Single and paired edits to a minibinder against CheD

The target is the probable chemoreceptor glutamine deamidase CheD from a Bacillota bacterium.

Target sequence: MDNHQIGMAQLLVTKAPGVIRSTGLGSCIGIILYDPFAKVGGMAHAMLPKHRPGRGDNKSKYVDTAIDTMLEDMEALGANRLNIIAKLAGGAQMFPDSDRDSLMVIGSKNIAAAEEHLSSLGIAVVARDVGGHSGRTLELDCRDGTLYIKTVSNETKI

Starting binder sequence: NAEEKVKEYRDKRIHQKAANRLKMRIEDLSEEELEREYDLAKYIYEEFEKEAEKIPQEHLFILRELIEMLGIELKDVRKAKAAQ

This is the structural model for those sequences.
């Protein structure tokens, strides 16, 4: 079983029996794509909602280019775009008592950008654990597409 | 208890400065602004870490996330300028 770790502004695609883990998701969004027939999965730890030219060539940093890149990499591993589903986790508001205008800007923008881009591509988001006030650790098991989500107070799977 | 509420109020004022940094549009900052904000965020983190048992863990987590975001963007902007 190949265990992979990605950090902020990184992405990785692999196939079963691969596992992809990422820690430290606060306002960043974890974007999971999975083909349950090919057993190919991807995870991106995106930090900004939309690509901007002239700010470097890191496509994994942005929600839109991270999704596009993962789709290309998944197809190269034998995934069929028509079978790919998505799961989202992250985009937290890390100060629980903050007003709606303060820290929600980045997290909420990342959530909205992921939903908008996936919708434009016809990819269904079948599960979500977004927003809230806690940092998340994510682990995708490519054998069955289960996303394990750990916070300081709980563990869940979607 | 009133003592805990007073402490929470003081912590909120300190952390409001950190929260305002998280509202910044990192994608709009120049290299000079990114370097300044990166250095400032690290300074604030180091000050909070000296009193870590008094600071909620999620506040330190937020500052670490912000520092990492600024560092990545600064590195990317420098790389883009060097390629020109």
């Amino acid at each position: 079983m190949d265990n992979h770790q990605i950090g902020m502004a990184q992405l990785l695609v692999t196939k079963a029996p691969g596992v992809i883990r990422s820690t430290g998701l606060g306002s960043c969004i974890g974007i999971i794509l999975y083909d349950p027939f090919a057993k190919v999965g991807g995870m991106a730890h995106a930090m900004l909602p939309k690509h901007r030219p002239g700010r470097g060539d890191n496509k994994s940093k942005y929600v839109d280019t991270a999704i596009d890149t993962m789709l290309e990499d998944m197809e190269a591993l034998g995934a069929n775009r028509l079978n790919i589903i998505a799961k989202l986790a992250g985009g937290a508001q890390m100060f629980p008592d903050s007003d709606r205008d303060s820290l929600m800007v980045i997290g909420s923008k990342n959530i909205a950008a992921a939903e908008e881009h996936l919708s434009s591509l016809g990819i269904a988001v079948v599960a979500r654990d977004v927003g809230g006030h806690s940092g998340r650790t994510l682990e995708l098991d490519c054998r069955d597409g289960t996303l394990y989500i750990k916070t300081v107070s709980n563990e869940t799977k979607i | 208890n009133a003592e805990e509420k007073v402490k929470e109020y003081r912590d909120k004022r300190i952390h409001q400065k950190a929260a305002n940094r998280l509202k910044m549009r990192i994608e709009d900052l120049s290299e000079e602004e990114l370097e300044r904000e990166y250095d400032l965020a690290k300074y604030i983190y180091e000050e909070f870490e000296k009193e870590a048992e008094k600071i909620p863990q999620e506040h330190l987590f937020i500052l670490r996330e912000l520092i990492e975001m600024l560092g990545i963007e600064l590195k990317d902007v420098r790389k883009a300028k060097a390629a020109q």

Every structure and outcome described here comes from a computational prediction of the interface, and none from an experiment.

The first round makes the edit L22->M in helix 2 of the binder, and predicted binding is stronger. The leucine rests against F95 of the target, whereas the methionine has no lasting contact with the target at all. Methionine is similarly hydrophobic but unbranched and more flexible, so it may fit more easily within the binder, although the contacts themselves do not explain the gain. The variant becomes the template, the design on which further edits are made.

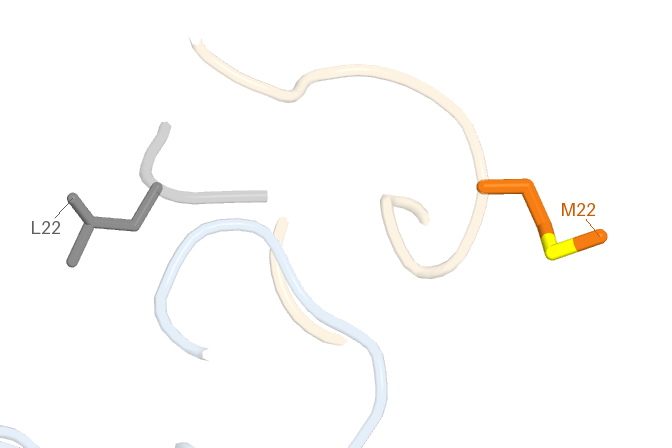
L22->M, with the old binder laid onto the new pose and no target residue near enough to draw; in the close-ups the old side chain is gray, the new one orange and target residues blue. Throughout, dashed lines are the polar contacts of just the one model drawn; a bond that most other predictions lack is treated as absent in the text.

In the second round, I62->V in helix 4 is expected to help. Isoleucine lies against both M94 and F95 of the target, while valine, shorter by one carbon, keeps only the contact with M94. A smaller side chain that is still hydrophobic may let the helix settle more comfortably against this target loop. V62 joins M22 in the template.

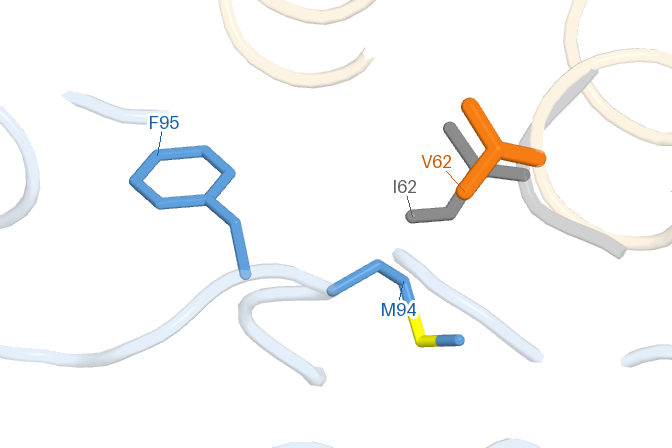
I62->V beside target residues M94 and F95.

The third round tries L29->M, in the loop after helix 2, and predicted binding is weaker. Either residue hydrogen-bonds to the target's R55 through the backbone, an interaction that needs no particular side chain. The binder nevertheless shifts. Its Q16, N20 and K23 lose their hold on the target's F95, V105 and I106, respectively, while its A18 and M22 move against F95 and its R25 approaches the like-charged R52 of the target. Leucine may help to position helix 2, and it stays in the template.

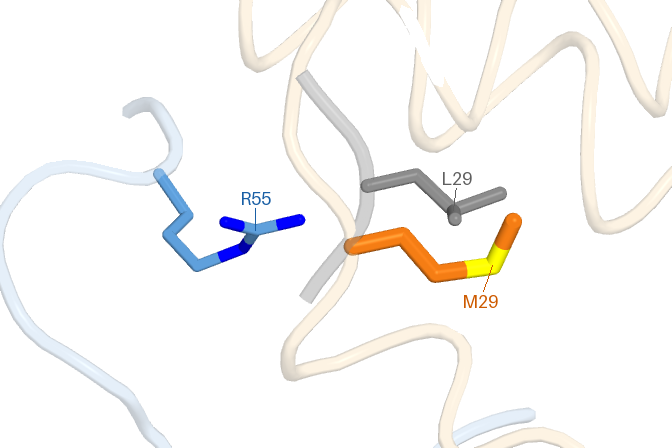
L29->M beside target residue R55.

With K17->R in helix 2, the fourth round leaves predicted binding essentially unchanged. The lysine has no consistent partner in the template, and the arginine forms a salt bridge with the target's D97. An exposed ion pair often yields little, because both charges must give up some contact with water, which may be the case here. The template keeps K17.

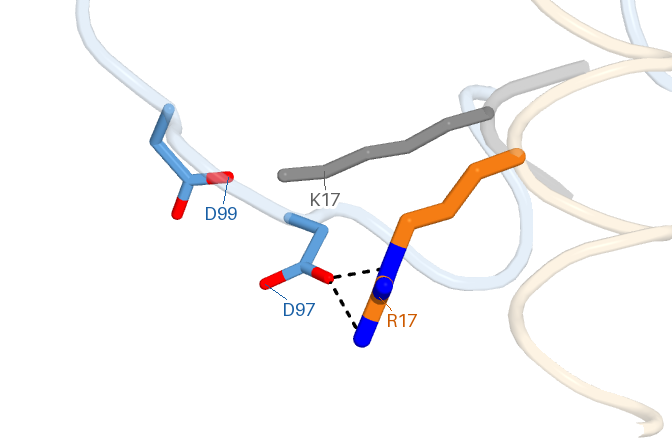
K17->R with target residues D97 and D99.

The fifth round introduces E73->D in helix 4, which is expected to hurt badly. Glutamate forms salt bridges with the target's R55 and K61, and so does aspartate, so the pairings alone do not account for the loss. Aspartate is a methylene group shorter and less favorable in a helix, and it may reach the same partners only with poorer geometry. The edit is dropped.

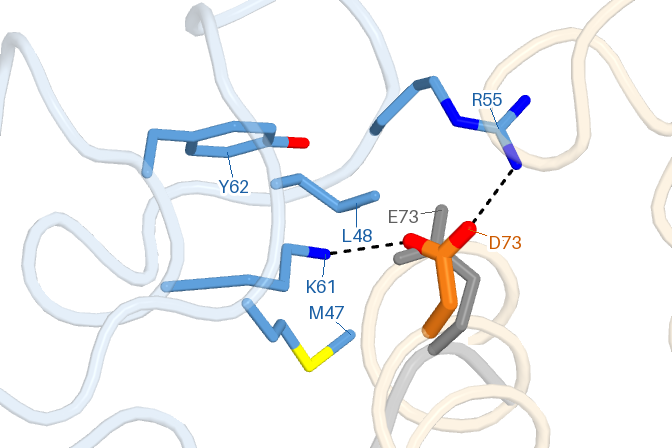
E73->D among target residues M47, L48, R55, K61 and Y62.

Predicted binding is weaker after A52->P, the binder loop edit of the sixth round. Neither alanine nor proline makes steady contact with the target, yet the pose moves. The binder's Q16, N20 and K23 again come away from the target's F95, V105 and I106, while its M22 meets F95 and its R25 nears the target's positively charged K109. Proline restricts the backbone, and a change in this loop plausibly alters how the helices are presented. A52 is retained.

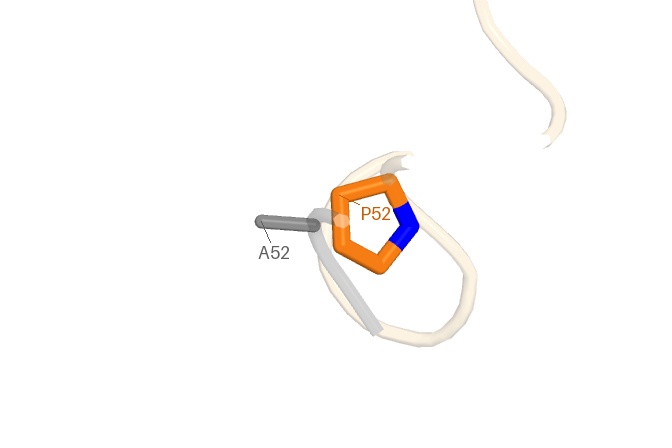
A52->P, with no target residue near enough to draw.

The seventh round reverses a charge in helix 4 with D76->R, and predicted binding is much weaker. In the template, the aspartate forms a salt bridge with the target's K61. The arginine variant cannot be placed on the target with confidence, so its contacts are unknown. The likely cause is that a bulky positive side chain now faces a lysine, replacing attraction with repulsion. The template is unchanged.

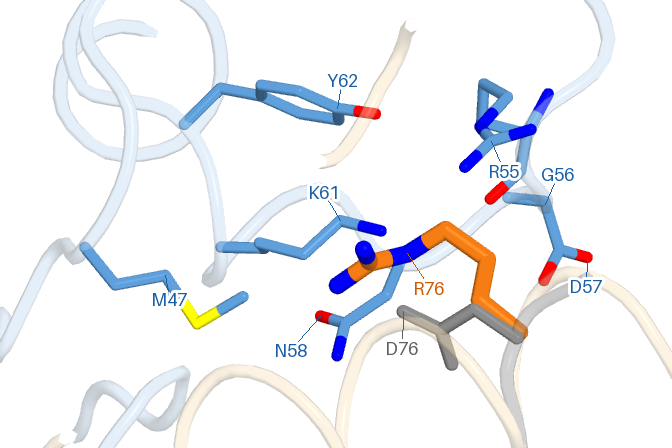
D76->R, with the variant laid onto the earlier design's pose, among target residues including R55, N58 and K61.

In the eighth round, L29->K is expected to hurt. The backbone hydrogen bond to the target's R55 survives, but the binder's N20 leaves the target's V105, and its M24 leaves I106 and K109. Charge is unlikely to be the whole explanation, since neutral methionine also does worse here. Both replacements cost contacts further up helix 2, which suggests that the branched leucine supports that helix's placement. L29 remains.

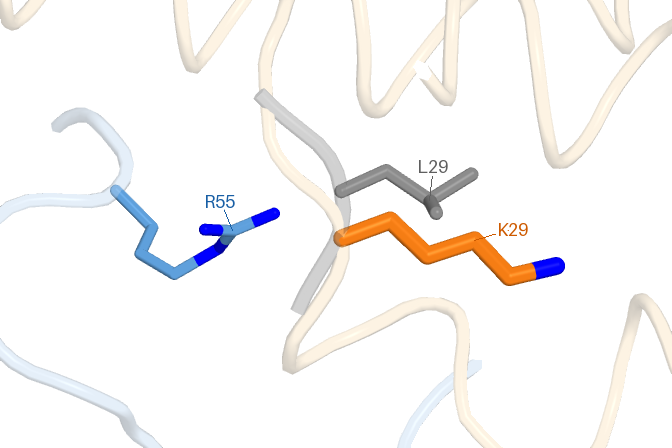
L29->K beside target residue R55.

The ninth round combines K17->R with M24->K, both in helix 2, and predicted binding is weaker. The methionine lies against the target's V105, I106 and the side chain of K109, whereas the lysine finds no stable partner. Position 17 has none before or after. As the pose shifts, the binder's N20 and K23 lose V105 and I106, its R25 approaches K109, and its L66 meets the target's L103. Because K17->R alone makes little difference, M24->K is the likelier cause, putting a positive charge against a largely hydrophobic patch that already carries one. Neither edit is kept.

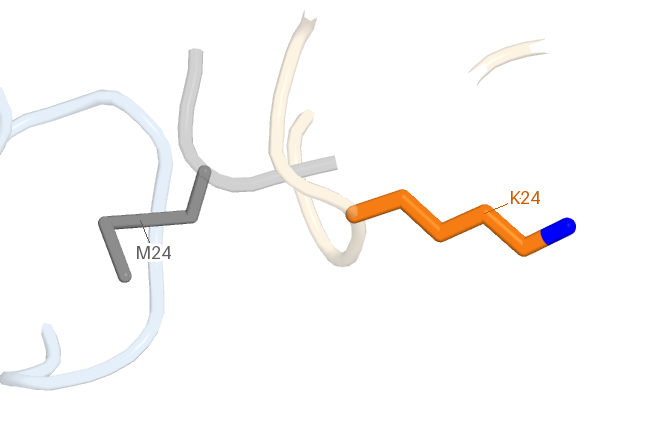
M24->K, with the old binder laid onto the new pose and no target residue near enough to draw.

The tenth round pairs K12->P in helix 2 with E58->G in the loop before helix 4, and together they are expected to help. Neither original residue engages the target consistently. The proline now rests on the target's F95, and the glycine just grazes M94 and F95. A proline ring offers a good nonpolar surface to an aromatic side chain, and glycine may give the loop room and flexibility, but the two edits are not tested separately, so neither can claim the gain. Both enter the template.

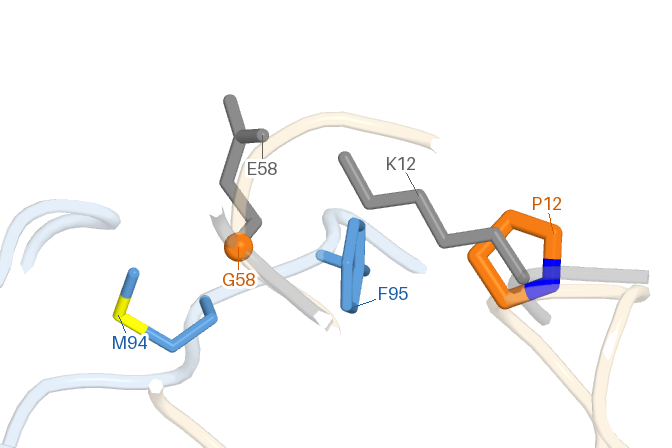
K12->P and E58->G with target residues M94 and F95.

For N20->F in helix 2, the edit of the eleventh round, predicted binding is far weaker. The asparagine hydrogen-bonds to the backbone of the target's M104 and I106 and lies against V105. Phenylalanine retains none of this, and the binder's K23 and M24 also lose contact with I106. Although the neighboring target side chains are hydrophobic, the partner at this spot is polar backbone, which an amide can satisfy and a large aromatic ring cannot. The template keeps N20.

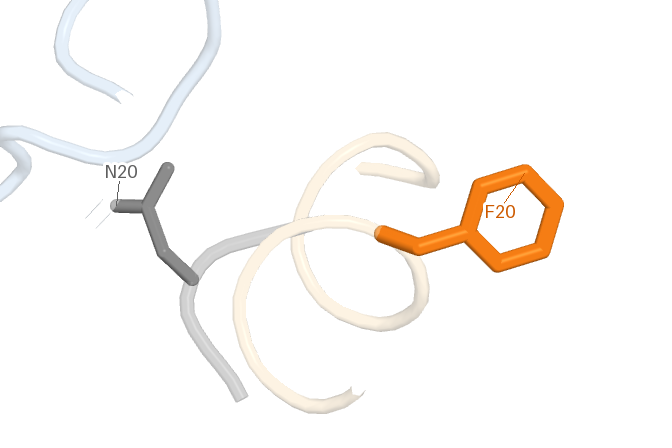
N20->F, with the old binder laid onto the new pose and no target residue near enough to draw.

The twelfth round exchanges acids in helix 4 through E65->D and D76->E, a pair expected to hurt greatly. E65 hydrogen-bonds to the backbone of the target's G26, S27 and C28 and to the S27 side chain. Aspartate keeps the bonds to S27 and still touches G26, but loses the backbone bonds on either side. E76 preserves the salt bridge with the target's K61 and adds a hydrogen bond to its N58. Elsewhere, the binder's F61 loses the target's L25, and the binder's E27 gives up a backbone bond to R52 while settling against R55 and Y62. The shorter reach at position 65 is a plausible cause, though the pairing leaves this unproven. Both edits are discarded.

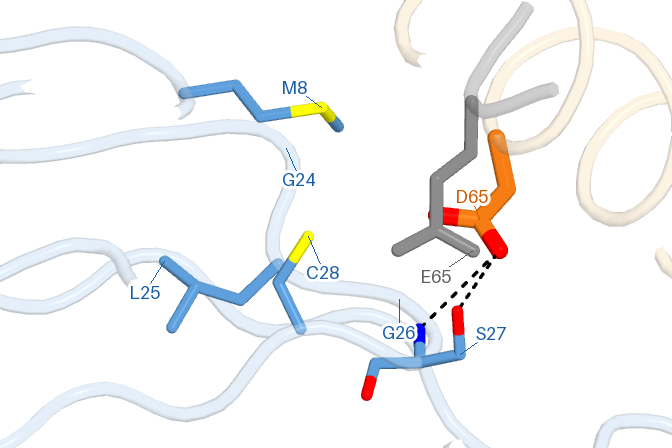
E65->D with target residues M8, G24, L25, G26, S27 and C28.

In the thirteenth round, E73->R makes predicted binding much weaker. The glutamate bridges the target's R55 and K61, and with arginine in its place no reliable pose emerges. A positive charge between these basic residues would presumably be repelled. Taken with the aspartate result, this suggests that the position needs both the charge and the length of glutamate, which stays.

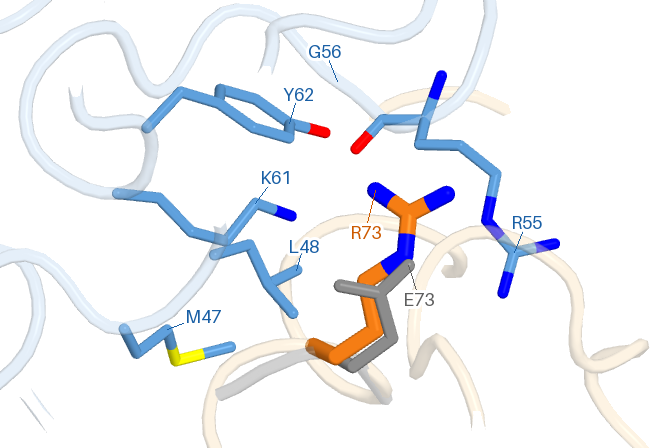
E73->R, with the variant laid onto the earlier design's pose, among target residues including R55 and K61.

The fourteenth round's edit, F61->L in helix 4, is expected to hurt. The phenylalanine spreads across the target's G24, L25, G26, M94 and G135, while leucine only brushes M94. Glycines leave the target backbone exposed, and a broad, flat ring can probably cover that surface in a way a smaller branched side chain cannot. F61 is retained.

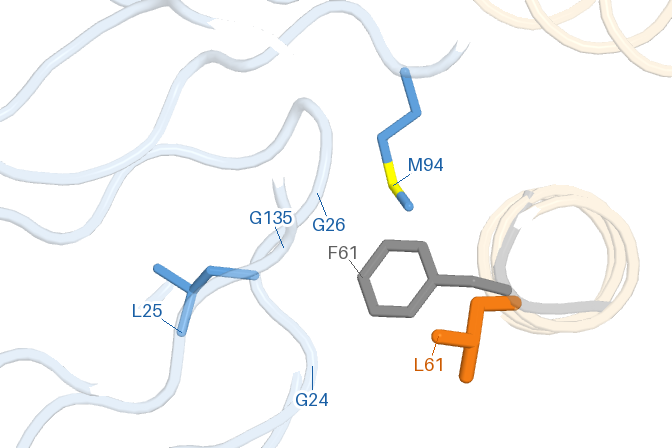
F61->L with target residues G24, L25, G26, M94 and G135.

Predicted binding is far weaker with E65->S in the fifteenth round. The glutamate's hydrogen bonds to the target's G26, S27 and C28 all disappear, and serine makes only a glancing contact with the target's M8. The pose also shifts, so that the binder's Q16 leaves F95, its K23 and M24 leave I106, and its R25 nears K109. This single edit supports the inference that a long carboxylate reaching into the target loop anchors the binder. The template keeps E65.

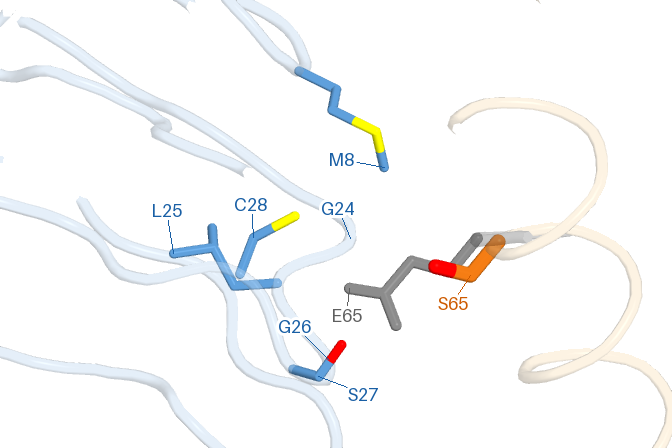
E65->S with target residues M8, G24, L25, G26, S27 and C28.

The sixteenth round combines P12->M with E73->D, and the pair is expected to hurt severely. In the template, P12 rests on the target's F95 and E73 pairs with its R55 and K61, but the variant has no dependable pose in which to follow either contact. E73->D is already very damaging alone, so the result says little about methionine at position 12. Neither edit is adopted.

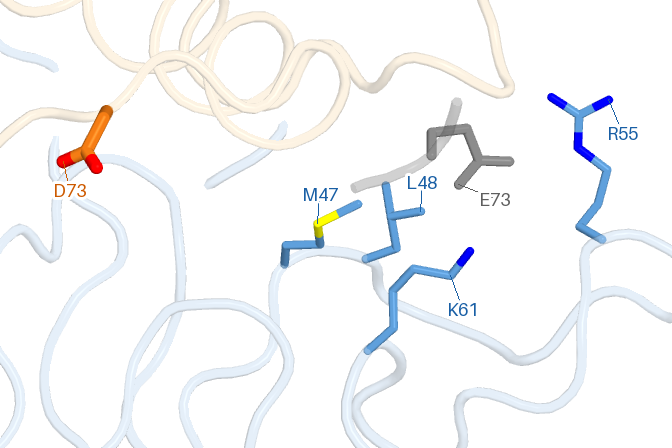
E73->D, with the variant laid onto the earlier design's pose, beside target residues M47, L48, R55 and K61.

The best design overall is the template from the tenth round, carrying K12->P, L22->M, E58->G and I62->V. Its interface is modelled with confidence, and its predicted binding is much stronger than that of the starting binder.

Final binder sequence: NAEEKVKEYRDPRIHQKAANRMKMRIEDLSEEELEREYDLAKYIYEEFEKEAEKIPQGHLFVLRELIEMLGIELKDVRKAKAAQ

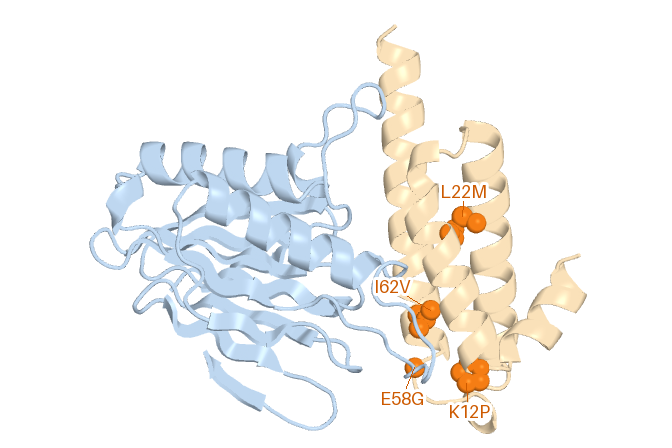
The final complex, with the target pale blue, the binder pale orange and the side chains that differ from the start as orange spheres.

Against this target, the predictions favor a binder whose helix 4 presents well-placed acids: glutamate at 65 for the target's G26 to C28 loop, glutamate at 73 for R55 and K61, and an acid at 76 for K61. They also favor a flat aromatic ring at binder position 61 over the target's glycine-rich surface, and a compact hydrophobic residue at 62 beside M94. Along helix 2, the preferred residues are asparagine at 20 for the target backbone at M104 and I106, methionine at 24 for I106 and K109, and methionine rather than leucine at 22, followed by leucine at 29 in the next loop. Proline at 12 and glycine at 58, near the target's F95, are favored as a pair.

The predictions argue against shortening either anchoring glutamate, placing positive charges opposite the target's R55, K61 or K109, replacing the amide at 20 with a bulky ring, and putting proline in the binder's loop at 52. An added contact does not by itself mean stronger predicted binding, and a conservative edit can be costly even when it keeps the same partners.